Researcher: A glutamate stands out among the hydrophobic residues on the strands of this site. It belongs to our target, a DUF4926 domain-containing protein from Cyanobacteriota, possibly just one domain of it.

The target sequence is MIKPELFDLVELLVDLPEYNLIMGEQGTIVEDYNDGCYEIEFSNDRGETIALCPLPMQQFIVIWKAKSKTWLSLIS

The starting nanobody is EVQLQASGGGLVQAGGSLRLSCAASGRLSDFSIVAWFRQAPGKEREFVTAILWGLGNTSYTDSVKGRFTISRDNAKNTVYLEMNSLKPEDTAVYYCATREVGRGGSVYRREVYTYWGQGTQVTVSS

A model of the two together, with the target as the first chain:
Amino acid sequence: MIKPELFDLVELLVDLPEYNLIMGEQGTIVEDYNDGCYEIEFSNDRGETIALCPLPMQQFIVIWKAKSKTWLSLIS
Amino acid sequence: EVQLQASGGGLVQAGGSLRLSCAASGRLSDFSIVAWFRQAPGKEREFVTAILWGLGNTSYTDSVKGRFTISRDNAKNTVYLEMNSLKPEDTAVYYCATREVGRGGSVYRREVYTYWGQGTQVTVSS
């Protein structure tokens, strides 16, 4: 399992109707709460923040690592 | 490489039910998303519902919530769409498609799907 870290790109694995977000939406980790929960920023095409969501790591998956600047393979 | 075969379409009266199947002939991973899209005459192909193969998480477009249910059978490598309380506006060719997580955002976006099945016609008469 890849540990989520600040500024990683993530993909949402659930719908979040309270934030008007849909499975597959991508966001950026902007805070690590150090308890398995993270703040994820979702933005529109103009870079405007459309949601800031505290999410448990089970609800998203890391797809790009900011530290190494690499896309992750998600094949089992 | 995944090949998809959609089936189960037909003619049904309003208020009726149908079950569509999407059989995959290639390997689906835990991070594969299988979705149903539909295309009515004169309209663009639009998202209906999706399921994340490994976890079973689902997403539905608003117009089908409470009426349609997507499910999967791991043993048969197949995704199902149960359609209840059908309306004439549900008339369309239904397509199944698959993509991997990580490749382009919202499940609503048809452009991010890698493999597409042949369509199956659903016709709902009044």
């Amino acid at each position: 399992m890849i540990k989520p870290e600040l500024f990683d790109l993530v993909e949402l694995l659930v719908d979040l109707p309270e934030y008007n977000l849909i499975m597959g939406e991508q966001g950026t980790i902007v805070e690590d709460y150090n308890d398995g929960c993270y703040e994820i920023e979702f933005s529109n095409d103009r870079g405007e923040t459309i949601a800031l969501c505290p999410l448990p790591m089970q609800q998203f998956i890391v797809i790009w690592k900011a530290k190494s600047k690499t896309w992750l393979s998600l094949i089992s | 490489e995944v090949q998809l075969q959609a089936s189960g379409g037909g003619l049904v009266q309003a208020g009726g039910s149908l079950r569509l199947s999407c059989a995959a002939s290639g390997r689906l991973s835990d991070f594969s998303i299988v979705a149903w899209f539909r295309q009515a005459p004169g309209k663009e192909r639009e998202f209906v519902t999706a399921i994340l193969w490994g976890l079973g998480n689902t997403s539905y477009t608003d117009s089908v919530k409470g009426r349609f249910t997507i499910s999967r059978d791991n043993a048969k490598n197949t995704v199902y769409l149960e359609m209840n309380s059908l309306k004439p506006e549900d008339t369309a060719v239904y397509y199944c498609a698959t993509r991997e997580v990580g490749r382009g955002g919202s499940v609503y976006r048809r452009e991010v799907y890698t493999y597409w099945g042949q369509g199956t016609q659903v016709t709902v008469s009044s």

How do they meet?

Modeller: No binder here has been made or tested, so structures and binding effects alike are predictions. Numbering runs sequentially along each chain, with no antibody scheme. That glutamate, target E11, forms a salt bridge with binder R99 in CDR3, a loop that also runs along target I22 to E25. CDR2 meets target L13 and D15, and CDR1 meets target I61 and L74. Each trial is compared with the reference, the best design so far, which stays in place until a variant beats it.

Researcher: The first trial combines N57V, S59F and Y108S. Binder N57 hydrogen-bonds to the backbone of target L13, S59 hydrogen-bonds to target D15, and Y108 rests against target I22. Does this improve or worsen predicted binding?

Modeller: It worsens it greatly, and no reliable binding arrangement emerges. Valine and phenylalanine side chains cannot hydrogen-bond, and serine offers little hydrophobic surface. Any of these losses could matter.

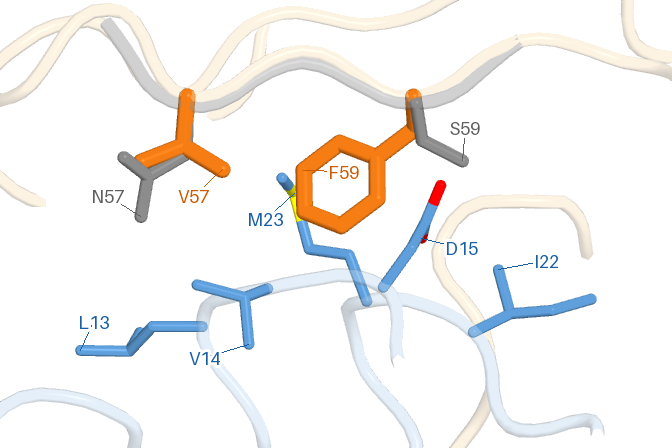
Binder S59F and N57V, overlaid on the earlier pose near target L13, D15 and M23, with old side chains gray, new ones orange and target residues blue. These views use one predicted model apiece and draw its polar contacts as dashes; the text counts only contacts that most of the models share.

Researcher: Binder G102 hydrogen-bonds through its backbone to target E11. Up, down or flat: where does G102N send predicted binding?

Modeller: Down. The variant's placement is uncertain, so its contacts are unknown. Asparagine may crowd a spot where the backbone approaches the target closely.

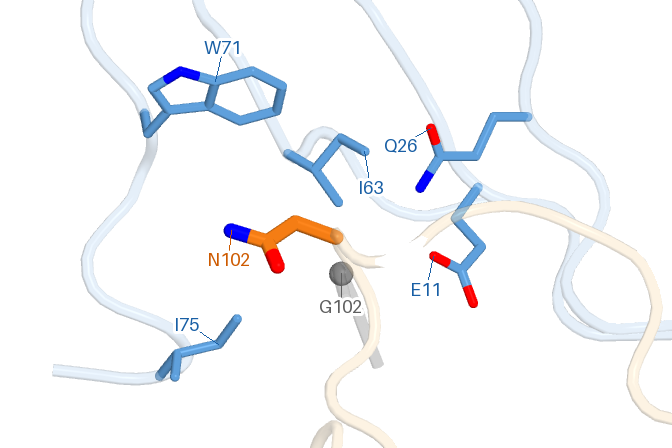
Binder G102N near target E11, Q26 and I63.

Researcher: Is G102F, at that same glycine beside target E11, expected to let the binder engage more strongly?

Modeller: No, less strongly, again without a dependable pose. Hydrophobic target residues lie nearby, but a ring probably cannot use them without disturbing the loop.

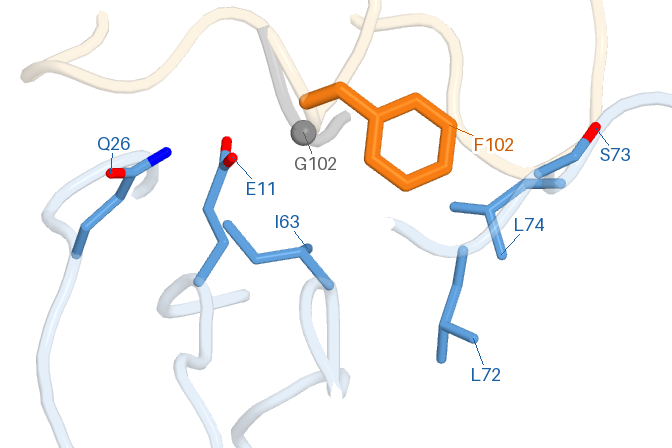
Binder G102F near target E11, I63 and L74.

Researcher: G102S puts a small side chain on that E11-bonded backbone. How would you describe its predicted impact?

Modeller: Negative, most likely, and the docking stays unresolved. Since even serine fares worse, the position may have no spare room, or may need a backbone shape that only glycine adopts easily.

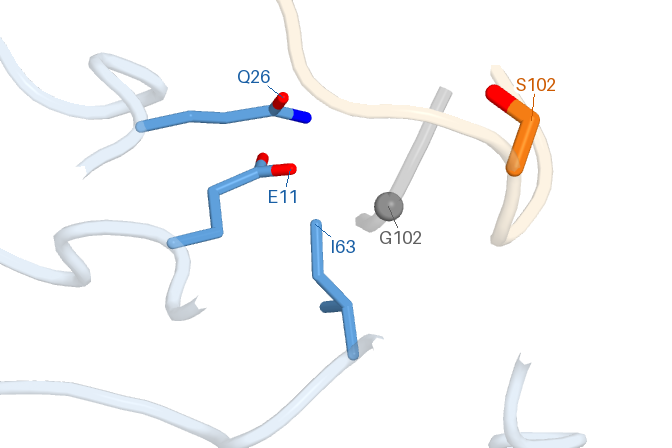
Binder G102S, overlaid on the earlier pose near target E11, Q26 and I63.

Researcher: Binder S106 makes a backbone-to-backbone hydrogen bond with target G24 and lies against target E25. Following S106E, how does modelled binding compare with the reference?

Modeller: It is worse, with no trustworthy pose. A plausible cause is repulsion between the new carboxylate and target E25.

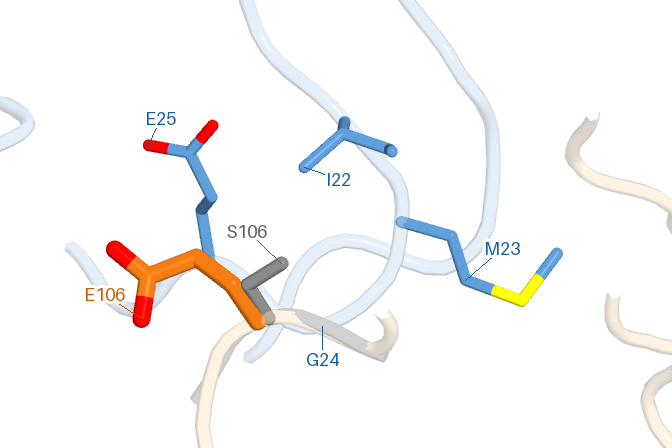
Binder S106E near target G24 and E25.

Researcher: Take N57F, G105H and V107I together. Binder N57 bonds to the target L13 backbone, G105 grazes target E11 and G24 to Q26, and V107 lies against target M23, their backbones hydrogen-bonded. Does predicted binding improve or worsen?

Modeller: It worsens sharply, and the complex is poorly defined. All three side chains grow, and position 57 loses its amide. Crowding or the missing bond could be responsible, but no single mutation can be blamed.

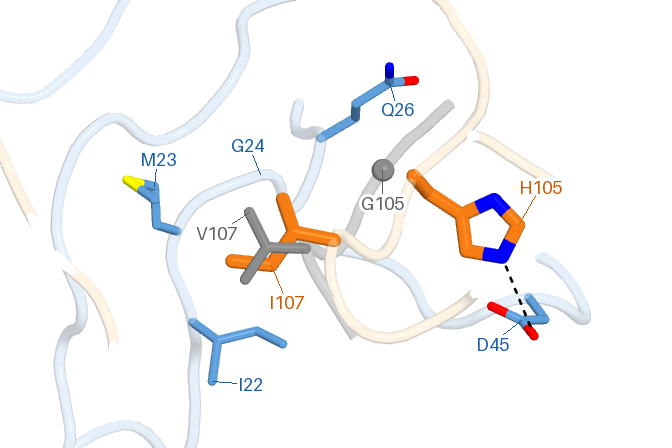
Binder G105H and V107I near target M23, G24 and Q26.

Researcher: S106N replaces the serine that meets target G24 and E25. Is predicted binding up, down or flat?

Modeller: Up, so this becomes the reference. Binder N106 lies against target I22 and E25 and hydrogen-bonds to E25, though the backbone bond to G24 no longer appears. Binder S59 also gains contact with target M23. A neutral amide can donate a hydrogen bond to an acidic neighbour, which probably explains why it suits this spot better than glutamate.

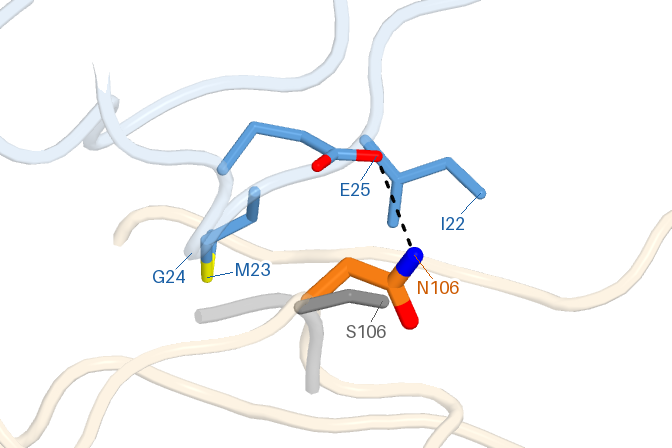
Binder S106N near target I22, G24 and E25.

Researcher: Now consider F31L, L52I and R109I. Binder F31 sits against target I61 and L74, L52 only brushes target L13 in this reference, and R109 has no lasting target contact. Should we expect stronger engagement?

Modeller: Yes, it is predicted to be stronger, and all three join S106N in the reference. Binder L31 keeps the phenylalanine's partners, I52 nestles against target L13 and M23, and I109 makes no stable contact. Binder V101 loses touch with target L74. Isoleucine's shape may fill the hydrophobic patch better, but the gain belongs to the set.

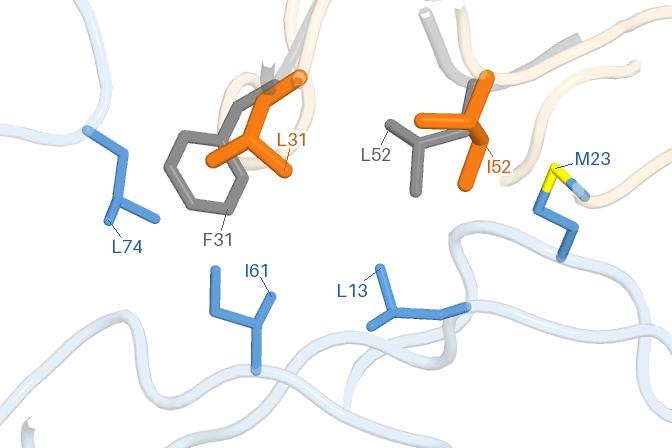
Binder F31L and L52I near target L13, M23, I61 and L74.

Researcher: Binder Y108 rests on target I22. What is the predicted impact of Y108R?

Modeller: Negative, most likely. Arginine still reaches I22, but the binder shifts. Binder N57 gains packing against target L13 while V101 loses it, and N106 loses its bond to target E25. The flat ring may hold the loop in place better than a flexible, charged chain.

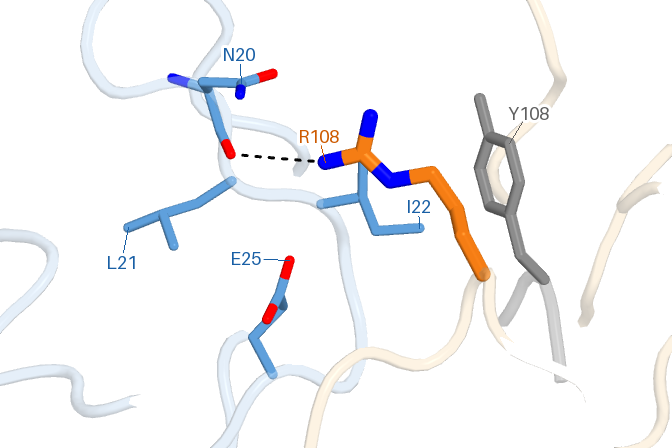
Binder Y108R near target I22 and E25.

Researcher: Binder I52 touches target L13 and M23. Following I52V, how does the binder compare with the reference?

Modeller: It is predicted to bind worse. Valine keeps M23 but loses L13, as does binder V101. Binder N57 now leans on L13, and the backbone of binder Y60 bonds to target D15, without making up the difference. Valine, one carbon smaller, seems too short to span the patch.

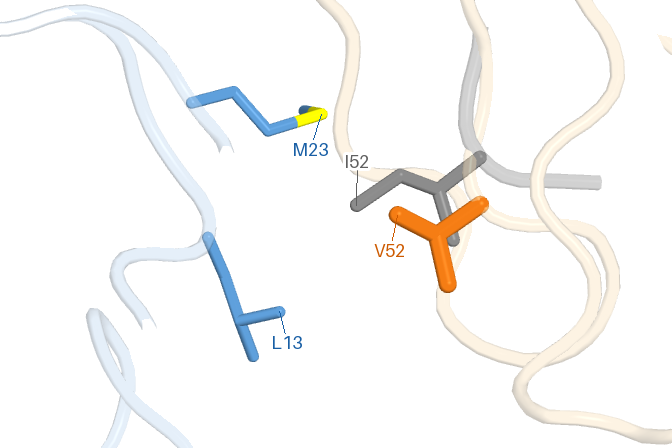
Binder I52V near target L13 and M23.

Researcher: Binder V112, in CDR3, has no persistent contact with the target. Does V112T improve or worsen modelled binding?

Modeller: It improves it, and the reference takes on T112. Threonine makes no lasting target contact either, although binder L55 now meets target L13. The effect may be indirect, through loop shape; the contacts at 112 do not explain it.

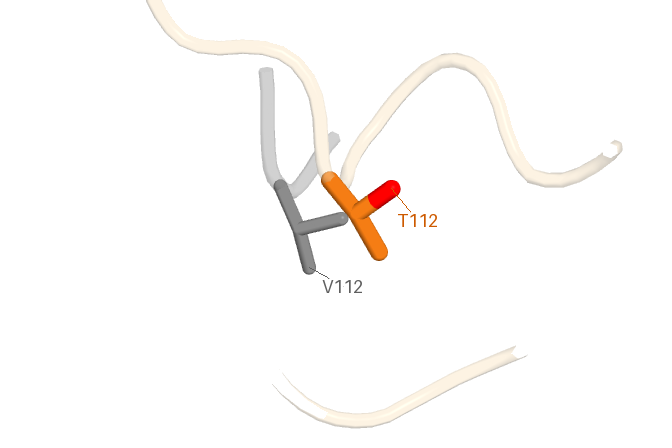
Binder V112T, with no target residue near enough to draw.

Researcher: Binder E100 lies against target I75. Up, down or flat for E100P?

Modeller: Flat, as predicted, so E100 stays. Proline loses the I75 contact, binder V101 comes away from target E11, and N106 loses its bond to target E25. Proline's rigidity might offset these losses, but the contacts alone leave the tie unexplained.

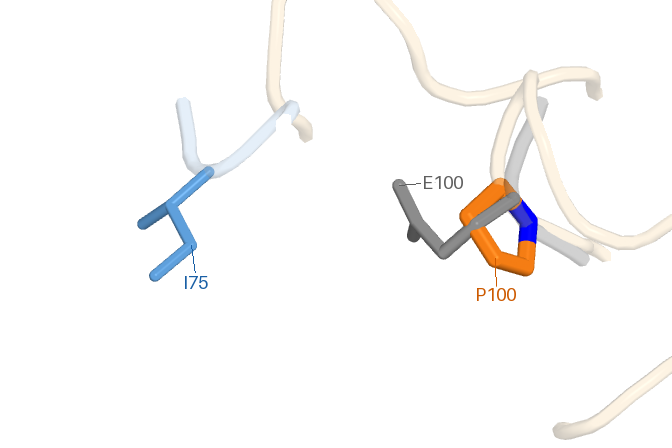
Binder E100P near target I75.

Researcher: Is G102K, at the glycine whose backbone bonds to target E11, expected to strengthen engagement?

Modeller: No, it is predicted to be far weaker. Lysine lies against target L74 rather than pairing with E11, and the backbone bond disappears. As with asparagine, phenylalanine and serine, adding a side chain here appears to spoil the loop's fit.

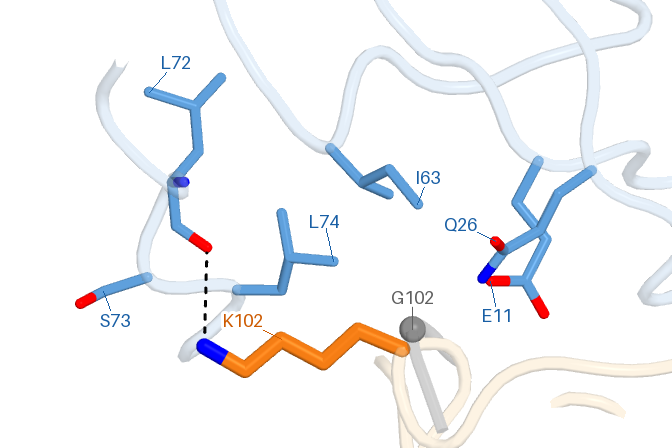
Binder G102K near target E11, Q26 and L74.

Researcher: Binder S59 hydrogen-bonds to target D15 and touches target M23. How would you describe the predicted impact of S59K?

Modeller: Strongly negative, most likely, with no credible pose. Lysine complements aspartate in charge, but is probably too long for a gap that a short hydroxyl side chain already bridges.

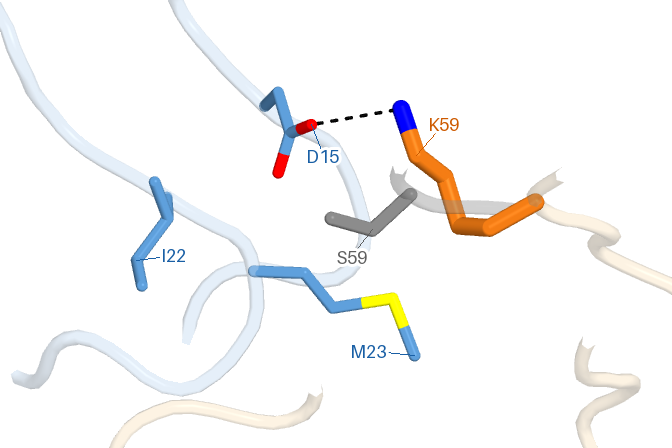
Binder S59K near target D15 and M23.

Researcher: Binder V107 meets target M23 through both side chain and backbone. How does V107R compare with the reference?

Modeller: It is expected to bind much worse, and its position on the target is unclear. A long, charged side chain may fit poorly against methionine and unsettle the backbone pairing.

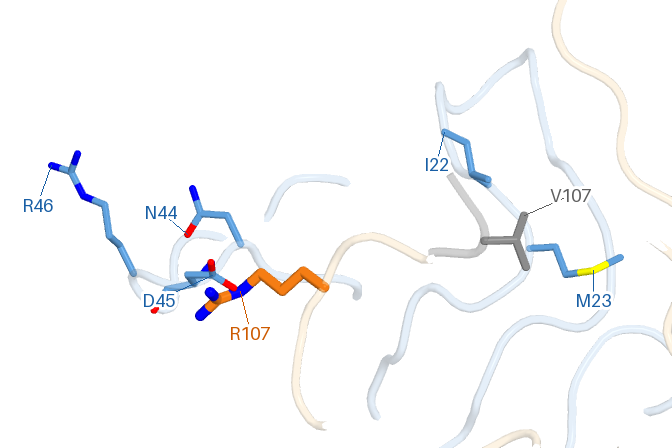
Binder V107R, overlaid on the earlier pose near target M23, D45 and R46.

Researcher: Binder T58 only skims target D15 and M23. Does T58I improve or worsen predicted binding?

Modeller: Neither; it looks neutral, and T58 stays. Isoleucine merely brushes M23, while binder I52 loses contact with target L13. Position 58 seems too peripheral for added hydrophobic surface to help.

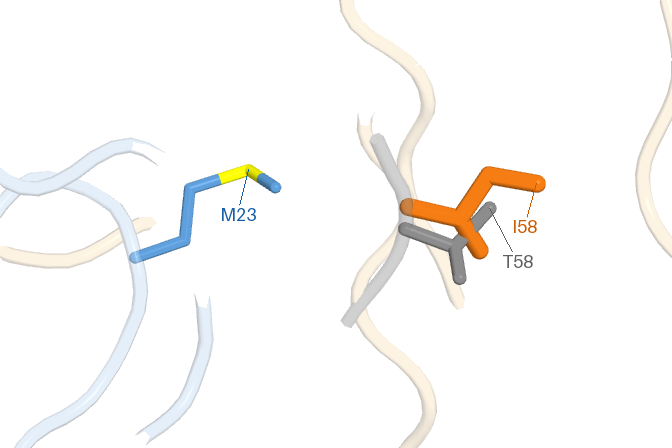
Binder T58I near target M23.

Researcher: Binder N106 contacts target I22 and E25 and hydrogen-bonds to E25. Does N106H send predicted binding up, down or flat?

Modeller: Far down. Histidine still touches and bonds to E25, but loses I22, and binder V101 loses target E11. Evidently the hydrogen bond is not enough; the bulkier ring may displace the loop.

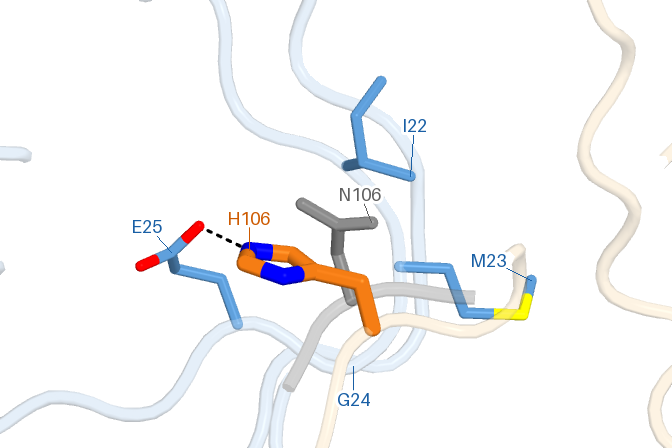
Binder N106H near target I22 and E25.

Researcher: Consider R27T, S59T and G104A together. Binder R27 has no regular target contact, S59 bonds to target D15 and touches M23, and G104 lightly contacts target E11 and Q26. Is stronger engagement expected?

Modeller: No, much weaker engagement is predicted. Binder T27 stays out of steady contact, T59 keeps both partners, A104 grazes only Q26, and the backbone of binder R103 gains a bond to Q26. These contacts do not explain the drop. The added methyl groups might cause strain, but the three mutations cannot be separated.

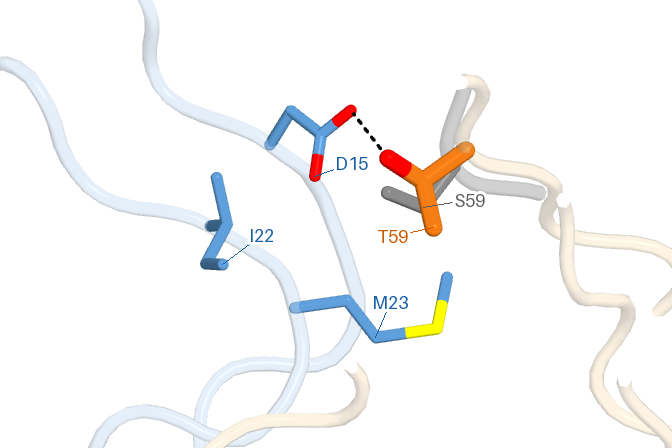
Binder S59T near target D15, I22 and M23.

Researcher: Which design comes out best overall?

Modeller: The reference carrying F31L, L52I, S106N, R109I and V112T. It is predicted to bind far better than the start, with a confidently modelled interface.

Its sequence is EVQLQASGGGLVQAGGSLRLSCAASGRLSDLSIVAWFRQAPGKEREFVTAIIWGLGNTSYTDSVKGRFTISRDNAKNTVYLEMNSLKPEDTAVYYCATREVGRGGNVYIRETYTYWGQGTQVTVSS

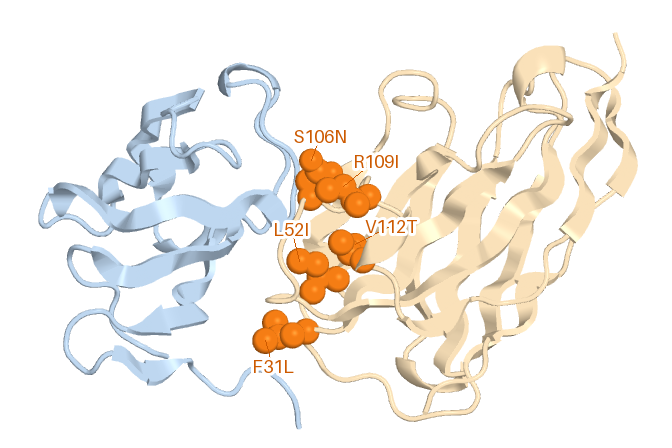
The final complex, with the target pale blue, the binder pale orange and side chains that differ from the start as orange spheres.

Researcher: What does this target want from a binder?

Modeller: The predictions favor a close-fitting CDR3. Around target E11, the best design has R99 for the salt bridge, V101 for packing and G102 for the backbone bond. Along target I22 to E25, the favored side chains are a neutral amide at binder 106, a compact hydrophobic valine at 107 and an aromatic ring at 108.

In CDR2, isoleucine at 52 spans target L13 and M23, with L55 also covering L13. Small polar N57 and S59 bond to the L13 backbone and D15, though N57 is only ever changed alongside other residues. In CDR1, leucine at 31 covers target I61 and L74. Away from the contacts, threonine is favored at 112 for unclear reasons.

The predictions argue against replacing G102, shortening I52, putting glutamate or histidine at 106, or placing long positive side chains at 59, 107 or 108. Although the site has several acidic residues, fit appears to matter more than added positive charge.